# Designing a minibinder against an Enterobacterales relaxase

This site asks a binder to cover a few leucines set among acidic and small polar side chains, on a short helical stretch and several loops. Burying hydrophobic surface is generally favorable, but polar groups covered along the way lose their water and need new partners. The target is a relaxase/mobilization nuclease domain-containing protein from Enterobacterales, and the binder has 73 residues. All structures and binding outcomes described here are computed, not measured.

Target sequence: MIVGFSRHGTGGGSGPVGYVTDKTRPGREDSPPEVLRGSPEATRNLIDSLDFRHKYTSGVLSFAPEEKVTPEMEQYFMDRFEQVAFAGLEADQYNILWVRHTHAGHHELHFVTPRVELSTGKSLNIRPPGDAAKQAFDDLRSEINARYGLADPDDPRRVRSLSLIMS

Starting binder: QRMKLKSAVAILEVLGEMHPEVKEEYQALIDELERTNPDGTLSEESQKKFYEFNRKHRPPFTGKPYDDDDEAQ

Modelled complex:
Amino acid sequence: MIVGFSRHGTGGGSGPVGYVTDKTRPGREDSPPEVLRGSPEATRNLIDSLDFRHKYTSGVLSFAPEEKVTPEMEQYFMDRFEQVAFAGLEADQYNILWVRHTHAGHHELHFVTPRVELSTGKSLNIRPPGDAAKQAFDDLRSEINARYGLADPDDPRRVRSLSLIMS
Amino acid sequence: QRMKLKSAVAILEVLGEMHPEVKEEYQALIDELERTNPDGTLSEESQKKFYEFNRKHRPPFTGKPYDDDDEAQ
Repeated sequence: MIVGFSRHGTGGGSGPVGYVTDKTRPGREDSPPEVLRGSPEATRNLIDSLDFRHKYTSGVLSFAPEEKVTPEMEQYFMDRFEQVAFAGLEADQYNILWVRHTHAGHHELHFVTPRVELSTGKSLNIRPPGDAAKQAFDDLRSEINARYGLADPDDPRRVRSLSLIMS
Repeated sequence: QRMKLKSAVAILEVLGEMHPEVKEEYQALIDELERTNPDGTLSEESQKKFYEFNRKHRPPFTGKPYDDDDEAQ
């Protein structure tokens, strides 16, 4: 499993929310996107209400084609991601949208989170620059891969050093 | 940057859905903020009401919100 972050986040909510939820894009008709957590409308409206330069963070948990992801696993992965990403915050201090994609022949869990902390209205960056944030998400990936026997790019028995985790 | 009325309203709408037992309290604050800030800015008094309302429903919460107001990116 790979954790990837998008470089975008300066536009309105229609871009990221539209991309992850749109059932009409090529290849999606037989395997439409499915909202797992949150509300596309609420996330879009919250992003559009912000005056920050960076209004949202988005990304994906991506799985190999041979890897089967159950609904129970999805709940665990979303819970663990949120615990790492929003460490020190309660669940009512942030907003996040999760959408399942399977149309590309493998499992993907897409997320979109407005860059706002809900009790203060202050800017919130779940992936600040620096080694601490990178290490926290690398540790999350390694934990999940070890727990469920998923492909781990950092396992010296399986693969050499790879940059796939950050893409 | 100072929070605007739009942001405060959008936040309180989300929180009201998360806390259905007190959703009417969230809606009452929304209505008051909209009535007292007709120009769409959020006065210092309204910002204080927003902050104090959110503290009422939990202990000091902030944990570690990142202050990432980078202007160049």

In the starting model, the binder's first helix lies against target Leu46, Ser49, Asp92 and Leu118. Its third helix meets target Thr120, and its Arg58, in a loop, forms a salt bridge with target Asp92. Each round edits the binder and is compared with the best design so far, called the reference.

## Round 1

A10L, I11L, F50I and R58I together underperform the starting design by a wide margin in silico. The variant cannot be placed on the target with confidence. The original side chains touch target Leu46, Leu118, Thr120 and Asp92, respectively, and isoleucine cannot replace arginine's salt bridge. With so much changed, no single cause can be assigned.

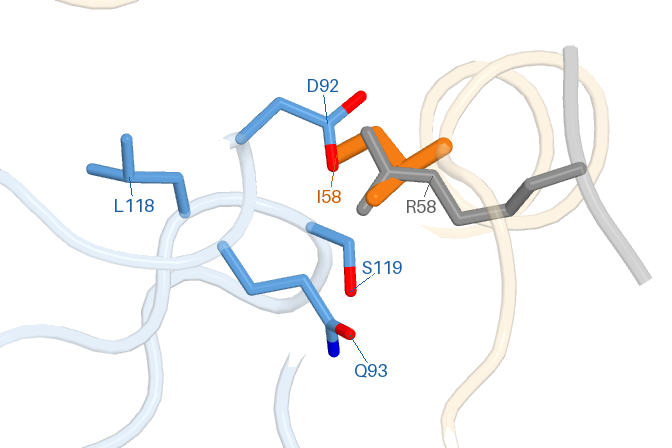
R58I near target Asp92, Gln93, Leu118 and Ser119, with the variant overlaid on the earlier pose; the old side chain is gray, the new one orange and the target's residues blue. The close-ups each come from a single predicted structure, whose polar contacts are dashed; the text goes by what most predictions agree on, which may be fewer bonds.

## Round 2

H19Y with R58T performs about level with the reference in silico and is not kept. In the loop after helix 1, tyrosine reproduces histidine's hydrogen bond and packing with target Asp92. Binder Thr58 gives up the salt bridge, while contacts appear elsewhere with target Gly121, Leu89 and His54. The salt bridge may be dispensable, or these gains may offset it.

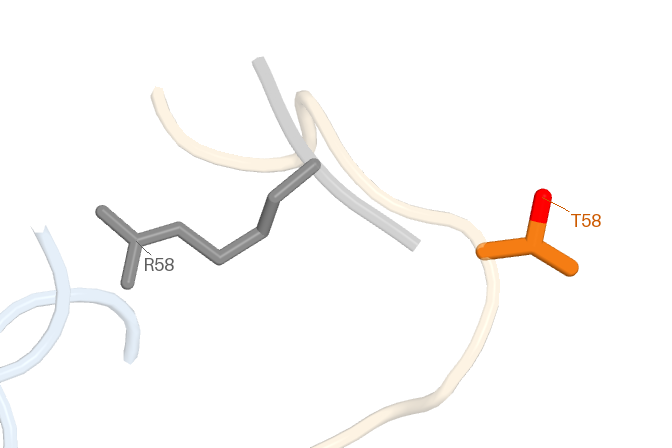
R58T, with the old binder overlaid on the new pose and no target residue close enough to draw.

## Round 3

A10V outperforms the reference in silico. Alanine at this helix 1 position touches only target Leu46, whereas valine also reaches Asn45 and Ser49. Its two extra methyl groups probably fill spare room against the target's helix. This variant becomes the reference.

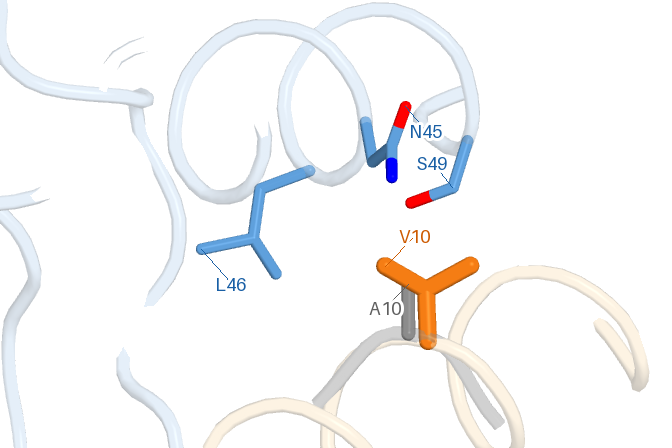
A10V beside target Asn45, Leu46 and Ser49.

## Round 4

The combination of S7T, V22A, F50M and R58G underperforms in silico. Binder Thr7 preserves the hydrogen bond to the backbone of target Ser49, and position 22 stays off the interface. Methionine loses phenylalanine's contact with target Thr120, and glycine loses arginine's contact with target Gln93. A new salt bridge from binder Lys6 to target Asp51 apparently does not compensate.

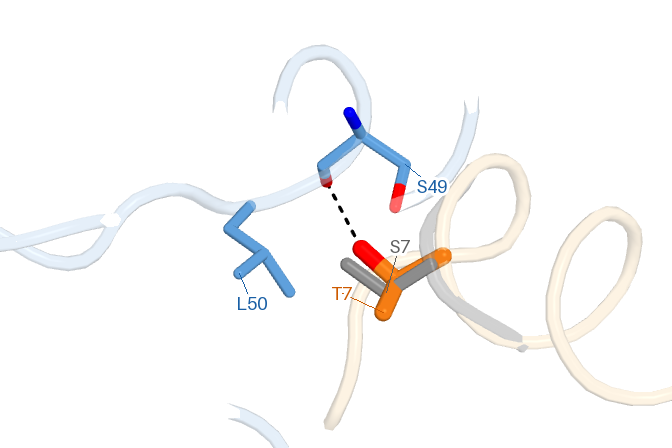
S7T beside target Ser49 and Leu50.

## Round 5

With V10F and L15A, the design heavily underperforms in silico, and it adopts a different pose. Binder Phe10 leaves target Asn45, Leu46 and Ser49 for the stretch from Ser62 to Pro65 and for His106. Binder Ala15 loses leucine's hold on target Asp92 and Leu118. The ring may be too large for the original spot, the alanine too small, or both.

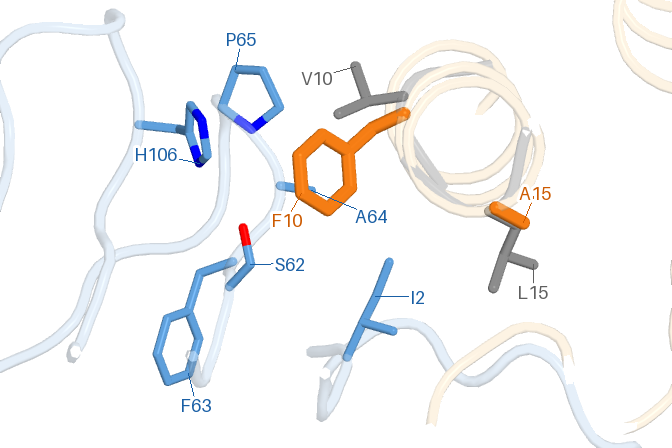
V10F and L15A with target Ile2, Ser62, Phe63, Ala64, Pro65 and His106, the old binder overlaid on the new pose.

## Round 6

K4P and R58G leave performance in silico essentially unchanged, so the reference stands. Near the binder's N-terminus, proline rests against target Asp51 as lysine did. Binder Gly58 only grazes target Asp92, while binder Pro59 and Tyr66 pick up target Glu90 and Leu124. This tolerance suggests that R58G alone does not explain round 4.

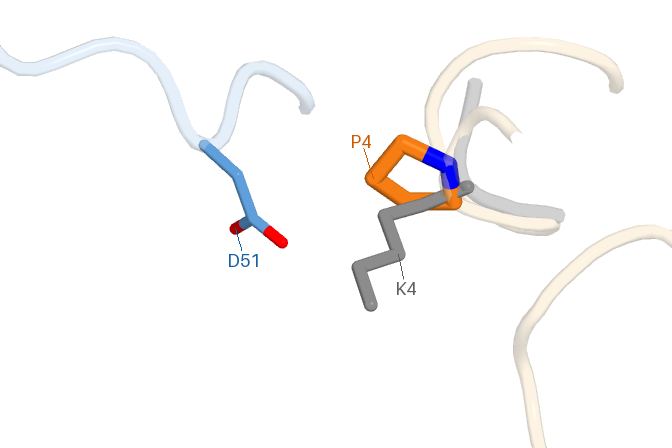
K4P beside target Asp51.

## Round 7

A variant carrying S7E, L15M, M18E and F50Y strongly underperforms in silico. The pose shifts, and binder Glu7 touches target Leu50 in place of serine's hydrogen bond to Ser49. Binder Met15 and Glu18 make only marginal contact, and His19 loses its bond to target Asp92. Added negative charge may suit this acidic neighborhood poorly. Binder Tyr50 does gain a bond to the backbone of target Leu118, but helix 1 is broadly loosened.

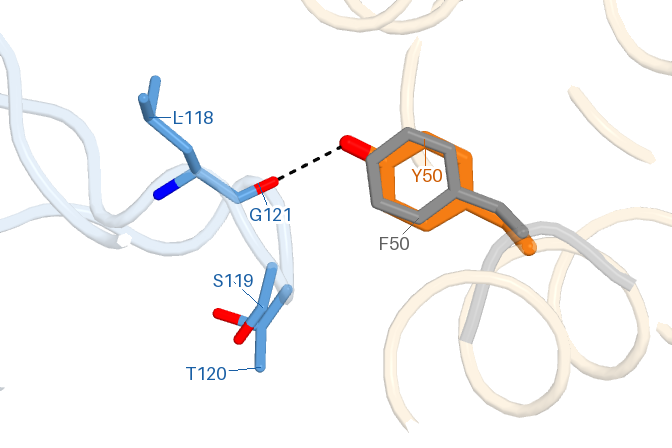
F50Y beside target Leu118, Ser119, Thr120 and Gly121.

## Round 8

Pairing K4P with P59S outperforms the reference in silico, and both edits carry forward. The pose shifts, with binder Pro4 still against target Asp51. Binder Pro59 scarcely reached target Asp92, but serine hydrogen-bonds to it through its own backbone. Proline has no amide hydrogen to donate, so replacing it plausibly enables this bond. The level result with K4P in round 6 also points toward P59S, though neither edit is tested alone.

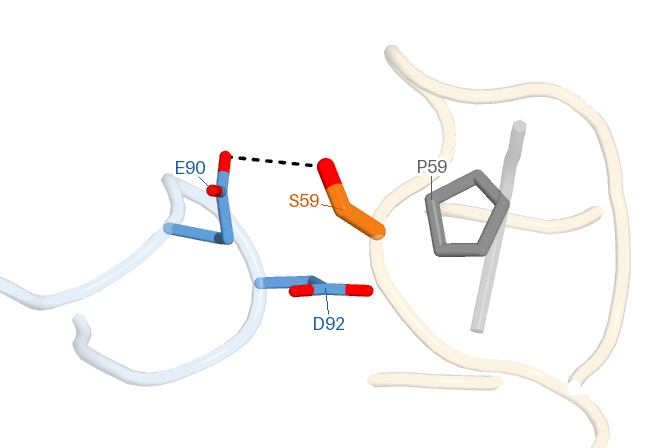
P59S beside target Glu90 and Asp92.

## Round 9

Q1R, P4I, I11Y and Q47S yield a design that underperforms markedly in silico. Binder positions 1 and 47 make no lasting contact before or after. Binder Tyr11 trades target Leu118 for Leu46, Leu50, Val116 and Gly121. The pose shifts, binder Ile4 only brushes target Asp51, and binder Met3 and Lys6 lose their contacts. The bulky ring may push the start of the helix out of place.

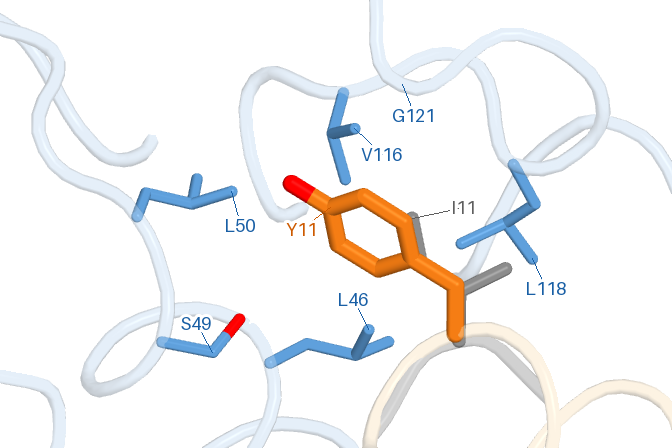
I11Y among target Leu46, Ser49, Leu50, Val116, Leu118 and Gly121.

## Round 10

K6R plus L15F also underperforms by a large margin in silico. Binder Arg6 and Arg58 gain hydrogen bonds to the backbones of target Ser49 and Asp92, respectively. In the shifted pose, however, binder Phe15 keeps only target Leu118, and both it and His19 stop packing against target Asp92. The added bonds seem not to make up for the poorer fit at this end of helix 1.

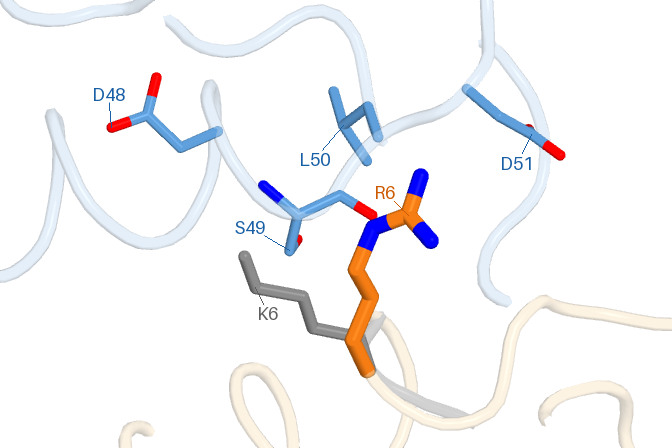
K6R beside target Asp48, Ser49, Leu50 and Asp51.

## Round 11

Together, I11V, M18Y, Y51Q and S59Y outperform the reference in silico, and all four are adopted. Binder Val11 keeps isoleucine's contact with target Leu118. Where binder Met18 only touched target Asp92, tyrosine also covers Leu118 and hydrogen-bonds to Asn95 and the backbone of Tyr94. A ring tipped with a hydroxyl suits such a mixed surface.

On helix 3, binder Gln51 keeps the packing on target Thr120 and adds a bond to its backbone, as does the unedited Gln47. Binder Tyr59 retains its backbone bond to target Asp92 while packing against that residue and Ala91. Any of these changes could contribute to the gain.

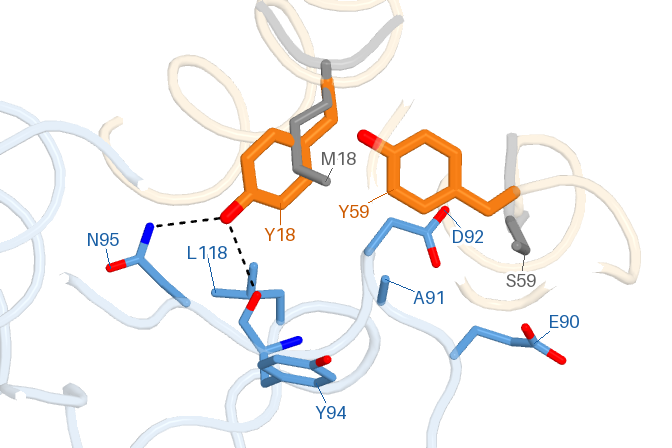
M18Y and S59Y with target Glu90, Ala91, Asp92, Tyr94, Asn95 and Leu118.

## Round 12

Y18I, Q51Y, R58G and Y59S, applied together, underperform in silico. The pose shifts, and binder Ile18 retains only target Asp92, having no hydroxyl for tyrosine's bonds. Binder Tyr51 and Gln47 make no bond to the backbone of target Thr120. Binder Ser59 still bonds to target Asp92 but exchanges Ala91 for Glu90, and position 58 remains peripheral. The result fits a role for the polar contacts gained in round 11.

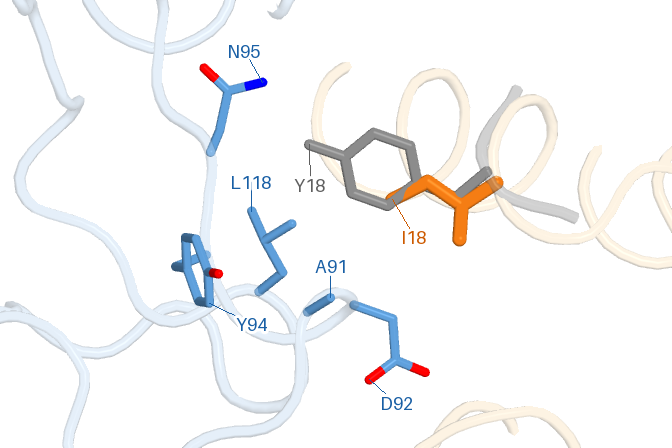
Y18I beside target Ala91, Asp92, Tyr94, Asn95 and Leu118.

## Round 13

The design with Q1Y, Q47R, F50Y and P65W underperforms severely in silico. Binder Tyr1 finds target Phe52, and position 65 stays out of contact. Binder Tyr50 again bonds to the backbone of target Leu118, but Arg47 and Gln51 make neither of the earlier bonds to target Thr120. Binder Tyr18 also loses target Leu118. The new hydrogen bond may come at the cost of a better arrangement around this loop.

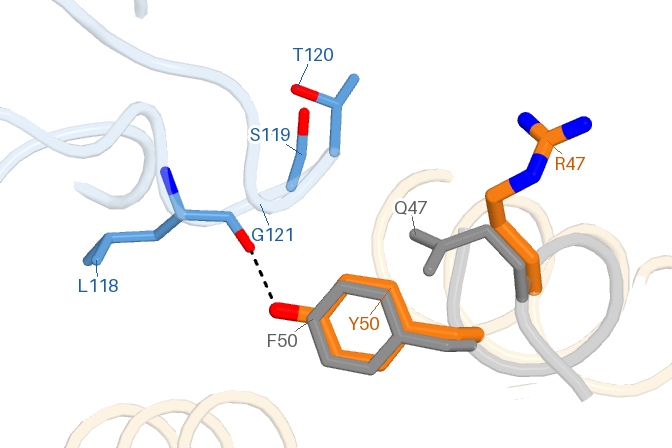
F50Y and Q47R beside target Leu118, Ser119, Thr120 and Gly121.

## Round 14

In silico, Q1L, Q51M, N54P and R58M greatly underperform the reference. Binder Met51 and Pro54 still touch target Thr120 and Ser119, respectively, but cannot supply the amide side chains that bonded to the backbone of this loop. Proline may also distort helix 3. Binder Leu1 is out of contact, and although Met58 reaches target Asp92, Leu15 loses it as the pose shifts.

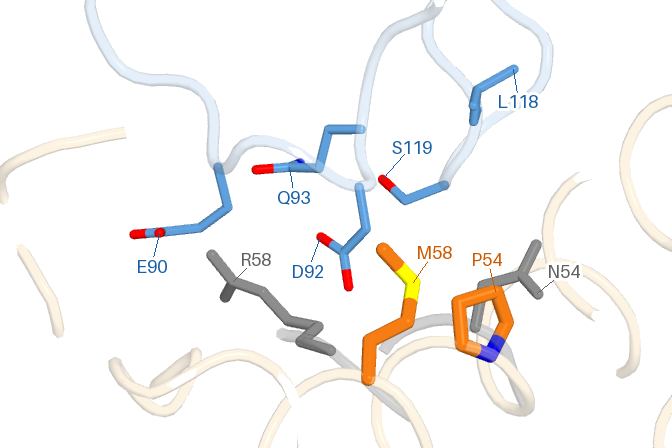
R58M and N54P with target Glu90, Asp92, Gln93, Leu118 and Ser119.

## Round 15

F50L alone underperforms by a wide margin in silico. Leucine fails to keep phenylalanine's contact with target Thr120, as methionine failed in round 4. The pose shifts, and binder Gln47 and Gln51 both lose their bonds to that threonine's backbone. The phenyl ring probably helps seat helix 3 so that its polar neighbors line up, a job that hydrophobicity alone does not do.

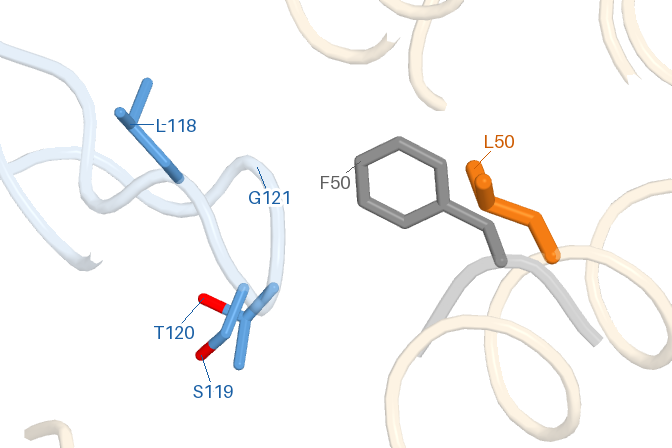
F50L beside target Leu118, Ser119, Thr120 and Gly121.

## Round 16

Q1R, L15Q, R58F and K64A produce a variant that strongly underperforms in silico. Binder positions 1, 58 and 64 are marginal beforehand and gain nothing firm. Binder Gln15 keeps target Leu118 but loses Asp92, and binder Gln51 comes away from target Thr120 in the shifted pose. Replacing the well-packed leucine with a polar side chain is a plausible cause.

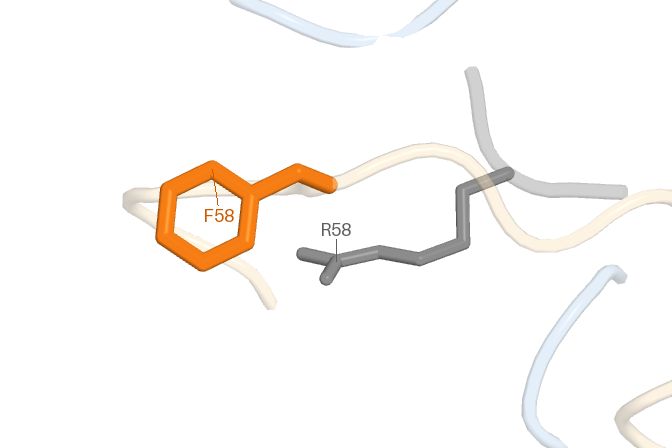
R58F, with the old binder overlaid on the new pose and no target residue near enough to draw.

## Round 17

R58Y combined with Y59F substantially underperforms in silico. Binder Tyr58 gains a hydrogen bond to target Asp92 and packs against it and Gln93. Binder Phe59, however, loses both tyrosine's packing and its backbone bond, and Leu15 also loses target Asp92. A missing hydroxyl does not directly explain a lost backbone bond, so the new ring at 58 may be rearranging the binder's loop.

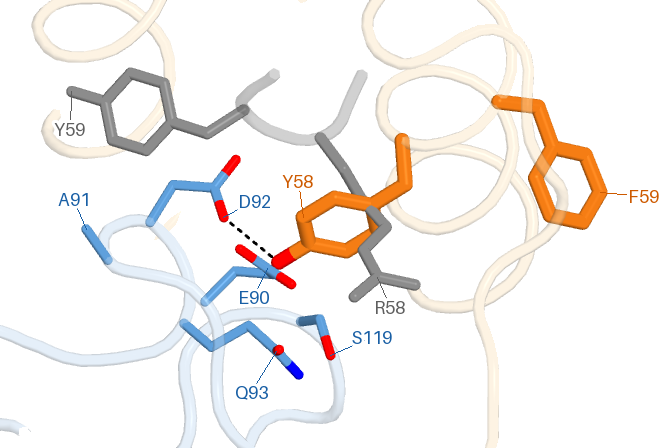
R58Y and Y59F with target Glu90, Ala91, Asp92, Gln93 and Ser119.

## Round 18

With L15K and K64R, the binder underperforms sharply in silico. Lysine might seem a natural partner for target Asp92, yet binder Lys15 touches only target Leu118. As the pose shifts, binder Val14 gains target Ala42, but Tyr18 loses target Asp92 and Tyr94, and Ser7 packs less well. Binder Arg64 makes no lasting contact. Position 15 seems to depend on leucine's shape more than on a complementary charge.

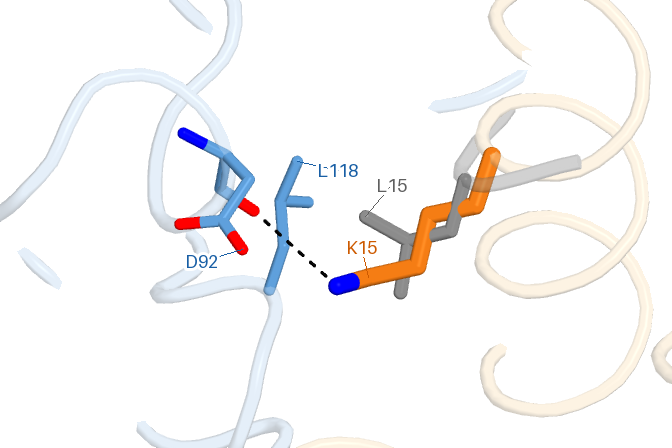
L15K beside target Asp92 and Leu118.

## Round 19

The single edit G63K underperforms in silico. Glycine in this binder loop only skims target Glu90, and lysine forms no stable contact. The contacts do not explain the decline, though the loop may need glycine's conformational freedom.

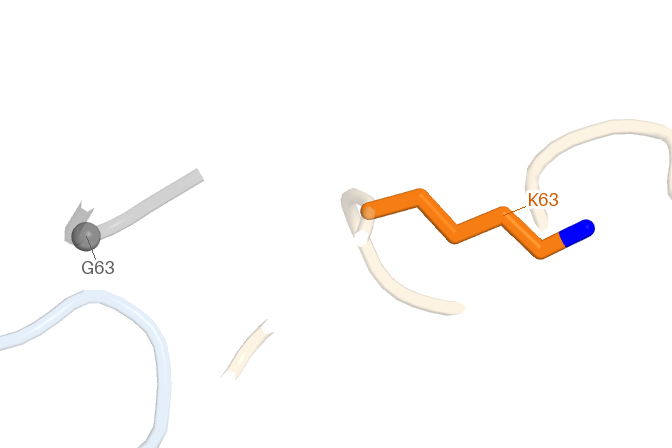
G63K, with the old binder overlaid on the new pose and no target residue close enough to draw.

## The final design

The best design is the one from round 11, which far outperforms the start in silico and has a confidently predicted interface. Relative to the start, it carries K4P, A10V, I11V, M18Y, Y51Q and P59Y.

Final binder: QRMPLKSAVVVLEVLGEYHPEVKEEYQALIDELERTNPDGTLSEESQKKFQEFNRKHRYPFTGKPYDDDDEAQ

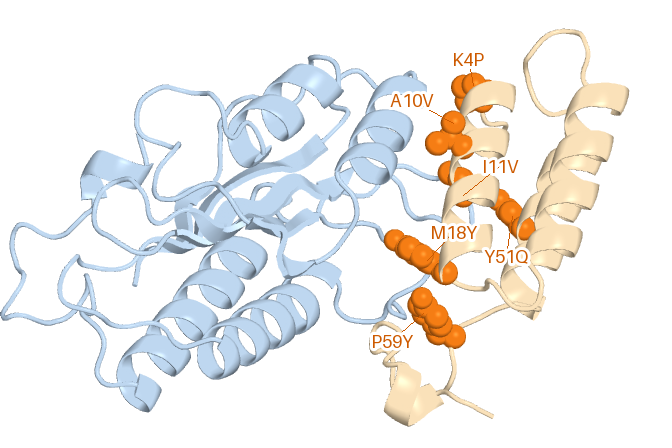
The final complex, with the target in pale blue, the binder in pale orange and the side chains that differ from the start as orange spheres.

## What this target wants from a binder

The predictions favor compact aliphatic side chains along helix 1. Binder Val10 and Val14 cover target Leu46, Val11 covers target Leu118, and Leu15 spans target Leu118 and Asp92. Binder Ser7 adds a small hydrogen-bond donor for the backbone of target Ser49.

Around target Asp92, they favor side chains that combine packing with hydrogen bonding. Binder Tyr18 reaches target Tyr94 and Asn95, while His19 and the backbone of Tyr59 bond to the aspartate itself. The starting salt bridge from binder Arg58 appears unnecessary.

At the target loop from Leu118 to Thr120, they favor binder Phe50 surrounded by the amides of Gln47, Gln51 and Asn54, which bond to the target's backbone.

The clearest things to avoid are F50L and, less severely, G63K, each tested alone. Evidence from combined edits also argues against aromatic rings at binder positions 10 and 11, any of the replacements tried for Leu15, proline at 54, and removing the amides of helix 3. In these models, an extra contact is seldom worth having if the binder loses its established ones to make it.